An antibody Fv against a streptococcal nucleotidyltransferase

The starting design was an antibody Fv set against a mostly helical surface of a putative nucleotidyltransferase from Streptococcus.

Target: MLHHYLNTARTQMNKYLSGDKVKPKKYFYALRPILACRWIEKYHSIPPILFDDLVKELLPDEMKEHVSRLLDIKINSPEGMEIEPIKPIQDYILDNIQELDAYIQNVTEEKKEWETLNQFFLEELGHD

Starting design: VH: QVQLQQSDAELVKPGASVKISCKASGYSFTARYMHWVKQKPEQGLEWIGYIDTRNGMTKYNEKFKGKATLTADKSSSTAYMQLNSLTSEDSAVYFCKMPSTRYWGQGTTLTVSS VL: DIVMTQSQKFMSTSLGNRVSVTCKASQNIDDRVAWFQQKPGQSPKTLIYSARFRASGVPDRFTGSGSGTDFTLTINNVQSEDLAEYFCQQYYSNPPTFGGGTKLEIK

Predicted starting complex, target first:
């Protein structure tokens, strides 16, 4: 589940948010999976469906003004309108992708360590 | 405005310990990991580890396990790195960095000299 | 550990020129490369992450490219304030590791 959300966010960044002009709605396609990952990291449960619930619980206070302005642009602009990149939001997404990559890697290493210990324990029991 | 303010330069003797602070402002301290990086002239930059400031979970570069201990105080928005059993090899500039790719503290110079 | 190699330790150029700083990874790291600028007496600043994304506040004359093992930071229209050391860093696998740096001089 974490891998899926993180890959979705990375794909949106690479495909739609790397150019000189971006569509406002594409930011939400990256932000939603990022916040879903943060929910799973914090609560180990299925994330809420509503973006507002994710934002309320997980979006840092310093990002709230940026996302609010992005939402205003999306609501008040023609479908398909392009804007200049919003660098603070881009930075937030990319920083979170890097941190969540590190989190997933750490969780995977812990699982391998437990599997190794279980193997050793079973071998010790087998000798007895 | 995001700012990471580190403690002042330290001059210490071999065998001592030191605790470097990194006070964060301008963002939600618990929303991001805090990373620590060592820089020596000619040796370049080395990643020491990170701390999840929400719950205190840490990850260390194997090279620095036992040397560095990372902690955080949510009430003061301050991260700490303690370095133990100091030798001349620990003489370096140490940076806190948050988020992992963007904001760096100003650096704290540590000199270990007899 | 993944080794990041910057084969040129020093580069010299003139104002307005284009310069490219290269970095090679010891294995495939996809696009998980960051570039940092460190001016004399200052802390590093992030220029690029994910091989090609400019951080906020970074001028358009800085561009990043590459994937896999070979990565390039290109500085177009070099300015006097670009006098600095440039580092690549991989964050594909723990521990994150840095290149040895490339010092850019302006003639």
């Amino acid at each position: 589940m974490l891998h899926h959300y993180l890959n979705t966010a990375r794909t949106q960044m690479n495909k739609y948010l790397s150019g000189d002009k971006v569509k406002p709605k594409k930011y939400f396609y990256a932000l939603r999976p990022i916040l879903a990952c943060r929910w799973i990291e914090k609560y180990h449960s299925i994330p809420p469906i509503l973006f507002d619930d994710l934002v309320k619980e997980l979006l840092p206070d310093e990002m709230k003004e940026h996302v609010s302005r992005l939402l205003d642009i999306k609501i008040n602009s023609p479908e398909g309108m392009e804007i200049e990149p919003i660098k603070p939001i881009q930075d937030y997404i990319l920083d979170n992708i890097q941190e969540l990559d590190a989190y997933i890697q750490n969780v995977t290493e812990e699982k391998k360590e437990w599997e190794t210990l279980n193997q050793f324990f079973l071998e010790e029991l087998g000798h007895d | 405005q995001v700012q990471l303010q580190q403690s002042d330069a330290e001059l210490v003797k071999p065998g001592a310990s030191v605790k470097i602070s990194c006070k964060a402002s301008g963002y939600s301290f618990t929303a991001r990991y805090m990373h620590w990086v060592k820089q020596k002239p000619e040796q370049g930059l080395e990643w020491i580890g990170y701390i999840d400031t929400r719950n205190g979970m840490t990850k260390y570069n194997e090279k620095f396990k036992g040397k560095a201990t990372l902690t955080a105080d949510k009430s003061s928005s301050t991260a700490y790195m303690q370095l133990n059993s100091l030798t001349s090899e620990d003489s370096a500039v140490y940076f806190c960095k948050m988020p992992s790719t963007r904001y760096w503290g100003q650096g704290t110079t540590l000199t270990v000299s007899s | 550990d993944i080794v990041m190699t910057q084969s040129q330790k020093f580069m010299s150029t003139s104002l307005g020129n284009r310069v490219s700083v290269t970095c090679k990874a010891s294995q495939n790291i996809d696009d998980r490369v960051a570039w940092f600028q460190q001016k004399p007496g200052q802390s590093p600043k992030t220029l690029i992450y994910s091989a090609r994304f400019r951080a906020s506040g970074v001028p358009d004359r800085f561009t990043g490219s590459g994937s896999g093992t070979d990565f390039t930071l290109t500085i177009n229209n070099v300015q006097s304030e670009d006098l600095a050391e440039y580092f690549c860093q991989q964050y594909y696998s723990n521990p994150p590791t840095f290149g040895g740096g490339t010092k850019l001089e302006i003639k």

Numbering runs sequentially along each chain, and residues not marked VH or VL belong to the target. The VH loops lay over an acidic stretch that included Glu41, Glu62, Asp91, Asp95 and Glu99. VL reached Met13 and Leu94 through CDR-L2 and Gln105 through CDR-L3. Every structure and outcome here came from computation, and none from an assay. The starting design served as the first lead.

The first candidate changed VL serine 56 to tyrosine. What this did to predicted binding was weaken it severely. The CDR-L2 serine had hydrogen-bonded to Asp91 through both backbone and side chain. The variant could not be placed reliably, but a bulky ring may have been hard to fit so close to the target.

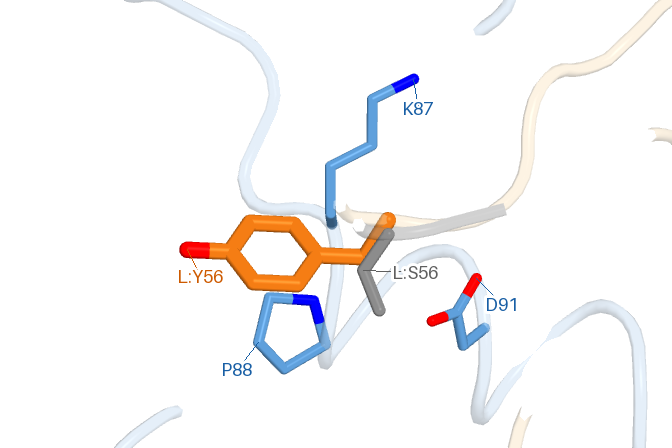
VL serine 56 (gray) to tyrosine (orange), laid onto the earlier pose beside the target's Lys87, Pro88 and Asp91 (blue). Each close-up shows one of several predicted models, with close polar atoms joined by dashes; the text goes by what most predictions agree on, which may be fewer bonds.

Once VH tyrosine 27 was changed to lysine, the modelled interaction was badly undermined. This CDR-H1 tyrosine had only grazed Glu62, and the variant had no dependable pose, so the contacts do not explain the loss. The ring may have supported the loop's shape.

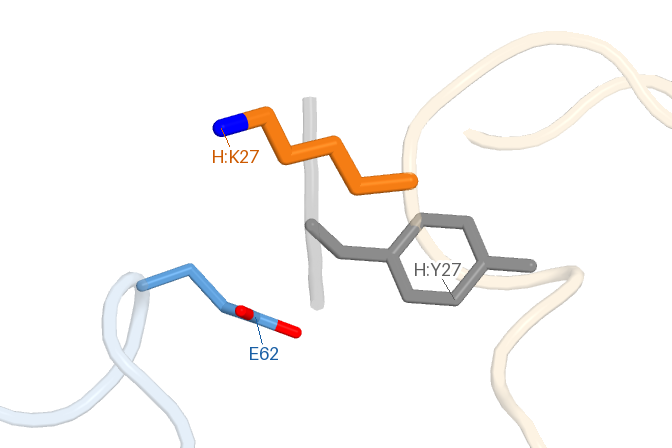
VH tyrosine 27 to lysine, with the target's Glu62.

Once VL serine 56 to asparagine was introduced, the Fv was predicted to bind about as tightly as the current lead. Asparagine gave up the bonds to Asp91 and rested against Lys87. Elsewhere, VH Ser100 gained a hydrogen bond to Asp95, while VH Pro99 left Asp95 and VL Arg54 lost its bond to Gln90. The serine's bonds thus seemed dispensable if the replacement was modest in size. The lead was unchanged.

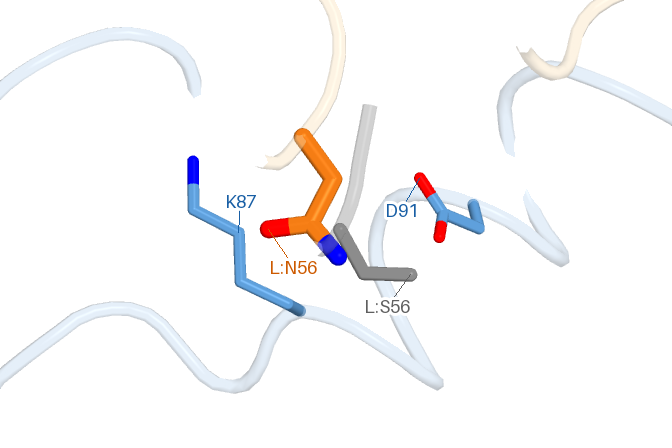
VL serine 56 to asparagine, with the target's Lys87 and Asp91.

When VL arginine 52 to asparagine was applied, predicted binding went down. The arginine had reached from CDR-L2 to hydrogen-bond with the backbone of Asn14. Asparagine was perhaps too short to do the same, though its pose remained uncertain.

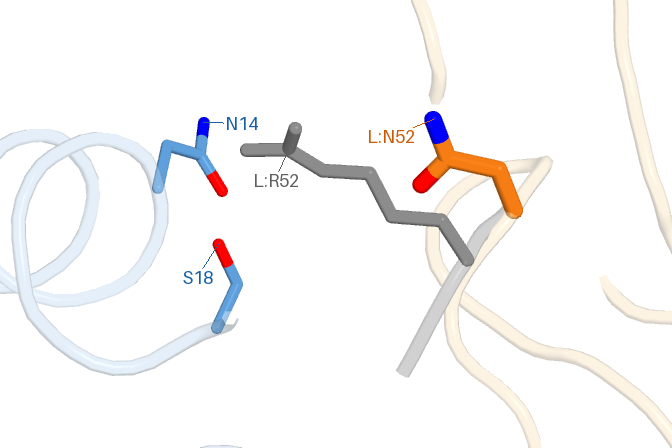
VL arginine 52 to asparagine, with the target's Asn14 and Ser18.

The next candidate combined VH serine 28 to threonine, VH tyrosine 33 to arginine and VL arginine 32 to tyrosine. With these in place, the modelled target was engaged far worse than by the current lead. VH Ser28 had hydrogen-bonded to Glu62, VH Tyr33 had bonded to Glu41 and Glu99, and VL Arg32 had formed a salt bridge with Asp101 while lying near Arg10. No credible pose emerged, and no one edit could be blamed.

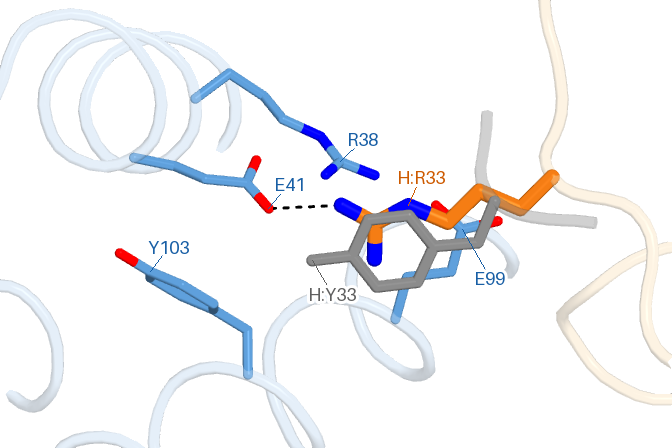
VH tyrosine 33 to arginine, with the target's Arg38, Glu41, Glu99 and Tyr103.

In the presence of VL tyrosine 91 to leucine, predicted binding appeared essentially unaffected. Leucine sat against Gln98 as tyrosine had, suggesting that this CDR-L3 position needed neither ring nor hydroxyl. The edit was not carried forward.

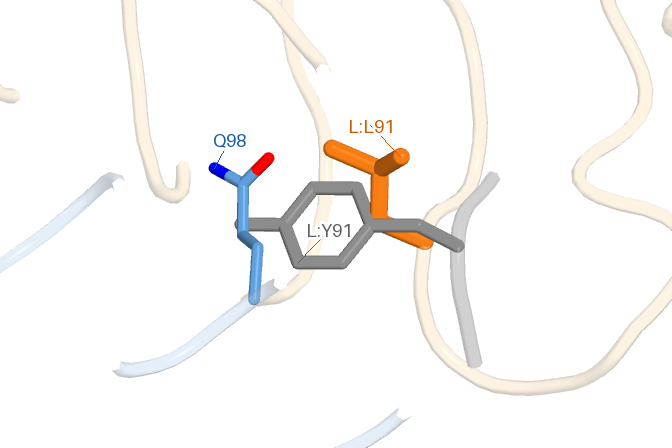
VL tyrosine 91 to leucine, with the target's Gln98.

Changing VH proline 99 to lysine greatly weakened computed binding. The CDR-H3 proline had lain against Asp95, and the variant found no settled position. Lysine might seem suited to an acidic neighbor, but a long, charged chain probably fitted poorly where a compact residue had been.

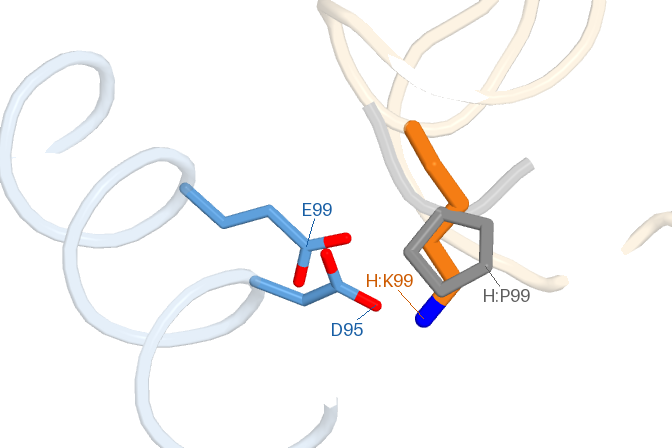
VH proline 99 to lysine, with the target's Asp95 and Glu99.

Once VH tyrosine 33 to threonine was made, the predicted interaction was severely undermined. The tyrosine had hydrogen-bonded to Glu41 and held Glu99 through both packing and a backbone bond. The new pose was unreliable, but a small, branched side chain could hardly have covered the same surface.

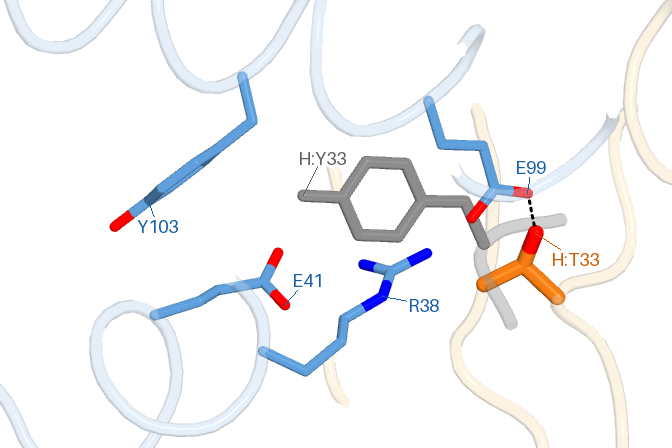
VH tyrosine 33 to threonine, with the target's Arg38, Glu41, Glu99 and Tyr103.

Once VH arginine 32 to valine was introduced, the Fv became a much weaker binder in the prediction. The CDR-H1 arginine had formed a salt bridge with Glu62. Valine offered neither charge nor reach to this acidic region, a likely reason that no convincing complex formed.

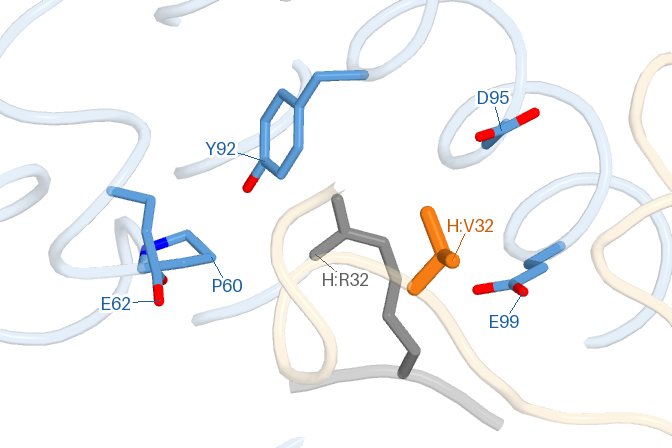
VH arginine 32 to valine, with the target's Pro60, Glu62, Asp95 and Glu99.

When VH aspartate 52 to tyrosine was applied, predicted binding went up. The aspartate had placed a negative charge in CDR-H2 next to Glu41, whereas tyrosine lay against that glutamate and hydrogen-bonded to it. Trading repulsion for a neutral hydrogen-bond donor plausibly explained the gain. CDR-H1 shifted too: VH Tyr27 bonded to Asp95, VH Arg32 paired with Glu99, and VH Tyr33 met Ala102 while releasing Glu41. VL Asn94 lost a backbone bond to Gln105. This candidate became the current lead.

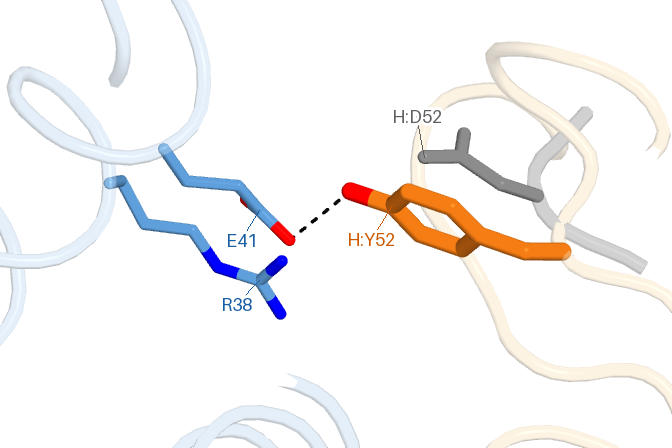
VH aspartate 52 to tyrosine, with the target's Arg38 and Glu41.

With VH arginine 32 to threonine, VH serine 100 to asparagine and VL phenylalanine 53 to tyrosine in place, the target was predicted to be engaged far worse. In the current lead, the arginine paired with Glu99 near Arg38, the serine touched Gln98, and the phenylalanine covered Met13, Ser18, Gln90 and Leu94. The variant had no trustworthy pose. Losing the arginine was a reasonable suspect after the valine result, but the edits could not be separated.

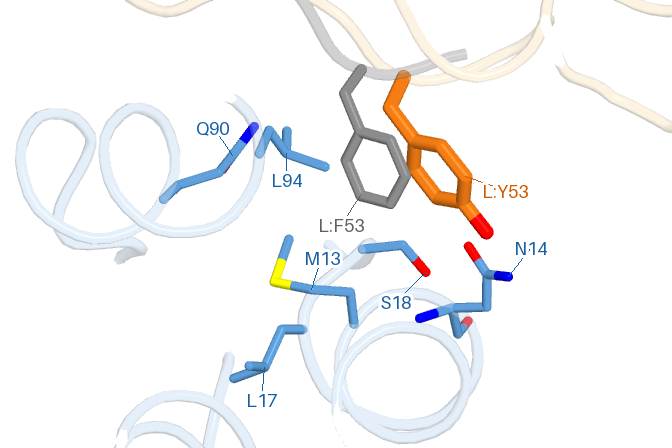
VL phenylalanine 53 to tyrosine, laid onto the earlier pose beside the target's Met13, Leu17, Ser18, Gln90 and Leu94.

In the presence of VH serine 100 to glycine, modelled binding appeared diminished. Serine had fitted against Gln98, while glycine only brushed Gln98 and Asp95. VH Tyr27 and VH Pro99 also lost hold of Asp95, and VH Tyr33 lost its backbone bond to Glu99. Removing the side chain may have loosened CDR-H3 and its neighbors.

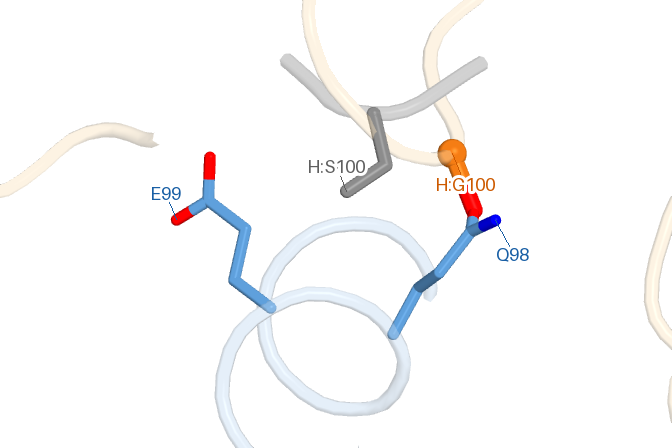
VH serine 100 to glycine, with the target's Gln98 and Glu99.

What VH tyrosine 33 to phenylalanine did to predicted binding was strengthen it. Phenylalanine kept the backbone bond to Glu99 and the packing against Glu99 and Ala102, and added Tyr103. VH Tyr52 also met Tyr103 and VH Arg54 settled against Glu41, although VH Thr101 lost a backbone bond to Gln98. With VH Tyr52 already bonding to Glu41, the hydroxyl was apparently expendable, while the threonine result suggested that the ring mattered. This candidate became the current lead.

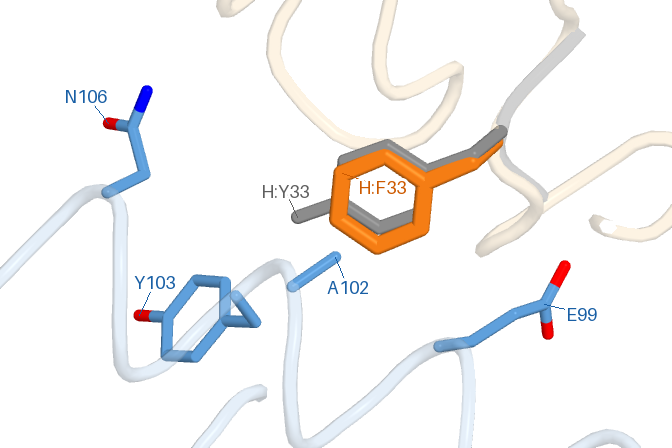
VH tyrosine 33 to phenylalanine, with the target's Glu99, Ala102, Tyr103 and Asn106.

Once VH methionine 34 to isoleucine, VL phenylalanine 53 to tryptophan and VL proline 95 to isoleucine were made together, the computed interaction was strengthened. Tryptophan retained Met13, Ser18 and Leu94 and extended to Leu17 and Gln90, as a larger ring might on a partly nonpolar patch. The other two positions made no lasting target contact before or after. VH Thr101 regained its backbone bond to Gln98, and VL Asn94 touched Ala102 and bonded to its backbone. The tryptophan offered the most visible explanation, but indirect effects of the isoleucines could not be excluded. All three edits passed into the current lead.

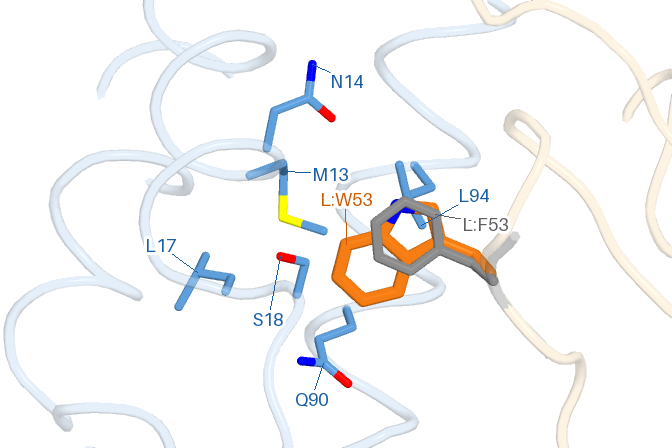
VL phenylalanine 53 to tryptophan, with the target's Met13, Leu17, Ser18, Gln90 and Leu94.

Once VH alanine 31 to glycine, VH methionine 98 to histidine and VH proline 99 to threonine were introduced, predicted binding was neither clearly tighter nor weaker. Glycine kept alanine's backbone bond to Arg38, and histidine skimmed Glu99 where methionine had made no steady contact. Threonine traded proline's packing on Asp95 and Glu99 for a backbone bond to Glu99 and contact with Ala102. VH Ser100 took up Asp95 as VH Tyr27 released it, and VH Arg32 moved away from Arg38 and touched Glu99 without a salt bridge. Gains and losses seemed to balance, and the current lead stayed.

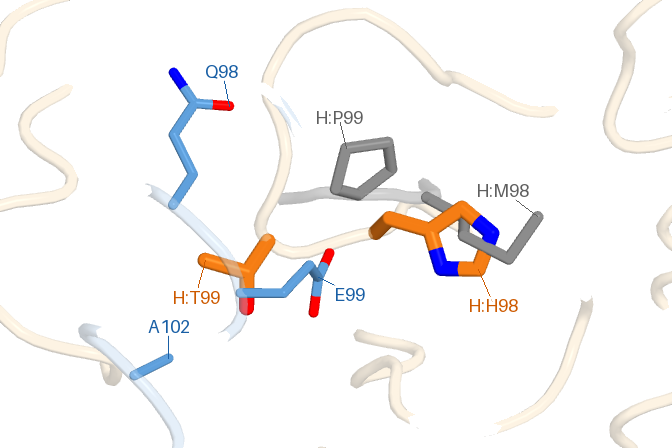
VH proline 99 to threonine and methionine 98 to histidine, with the old binder laid onto the new pose beside the target's Gln98, Glu99 and Ala102.

When VH methionine 98 to histidine was applied alone, predicted binding fell. Neither residue held a steady contact with the target, yet VH Tyr27 lost its bond to Asp95, and VH Phe33 and VH Pro99 lost contacts with Glu99. The methionine may have supported the loops from behind, with the accompanying edits compensating in the previous candidate.

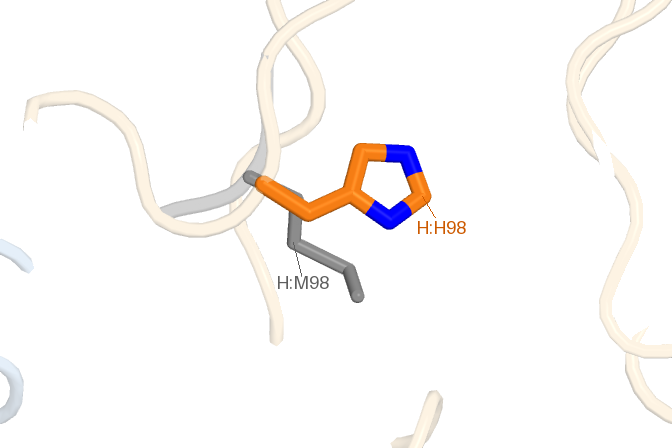
VH methionine 98 to histidine, with no target residue close enough to be drawn.

With VH threonine 101 to proline in place, the modelled target was engaged far worse than by the current lead. Threonine had nestled against Gln98 and bonded to it through backbone and side chain. Proline, which lacks both a hydroxyl and a backbone NH, merely grazed Asp95. VH Tyr27 and VH Pro99 lost Asp95, and VH Ala31 lost Arg38. New packing by VH Met57 on Tyr103 and by VH Ser100 on Asp95 and Glu99 apparently could not compensate.

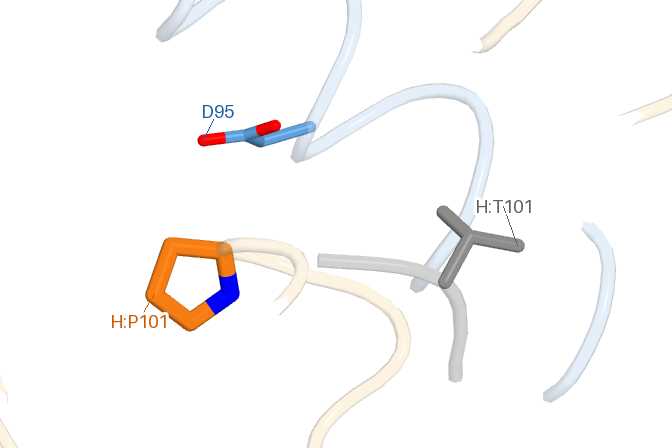
VH threonine 101 to proline, with the old binder laid onto the new pose beside the target's Asp95.

The best design carried VH Phe33, VH Ile34, VH Tyr52, VL Trp53 and VL Ile95. It was predicted to bind far better than the starting design, and its interface was modelled with confidence.

Final design: VH: QVQLQQSDAELVKPGASVKISCKASGYSFTARFIHWVKQKPEQGLEWIGYIYTRNGMTKYNEKFKGKATLTADKSSSTAYMQLNSLTSEDSAVYFCKMPSTRYWGQGTTLTVSS VL: DIVMTQSQKFMSTSLGNRVSVTCKASQNIDDRVAWFQQKPGQSPKTLIYSARWRASGVPDRFTGSGSGTDFTLTINNVQSEDLAEYFCQQYYSNIPTFGGGTKLEIK

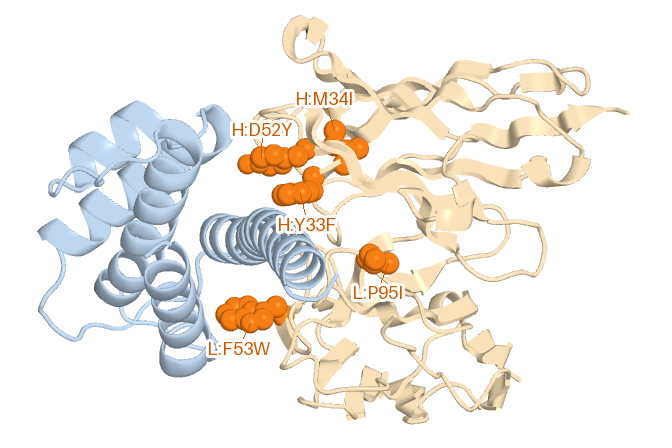
The whole final complex, with the target pale blue, the binder pale orange and side chains that differ from the start as orange spheres.

The predictions favored a binder that followed the target's helix from Asp91 to Glu109 and answered its acids with positive charges or hydrogen-bond donors. VH Arg32 paired with Glu99, and VH Tyr27 bonded to Asp95. Salt bridges from VH Arg102 to Asp91 and Asp95, VH Arg54 to Glu41, VH Lys59 to Glu109 and VL Arg32 to Asp101 also featured, though none was tested alone. Gln98 was best served by the small polar pair VH Ser100 and VH Thr101, with tyrosine or leucine at VL 91. Aromatic rings were favored at VH 52, where tyrosine bonded to Glu41, and at VH 33, where phenylalanine met Ala102 and Tyr103. Tryptophan at VL 53 appeared to suit the patch around Met13, Leu17 and Leu94, although it arrived with other edits.

The same predictions argued against an acid beside Glu41, a bulky ring at VL 56, and shortening VH Arg32, the ring at VH 33 or VL Arg52. They disfavored lysine at VH 27 or VH 99, despite the acidic surroundings. They also favored leaving CDR-H3 free of glycine at VH 100 and proline at VH 101, and keeping VH Met98, which seemed to matter without steadily touching the target.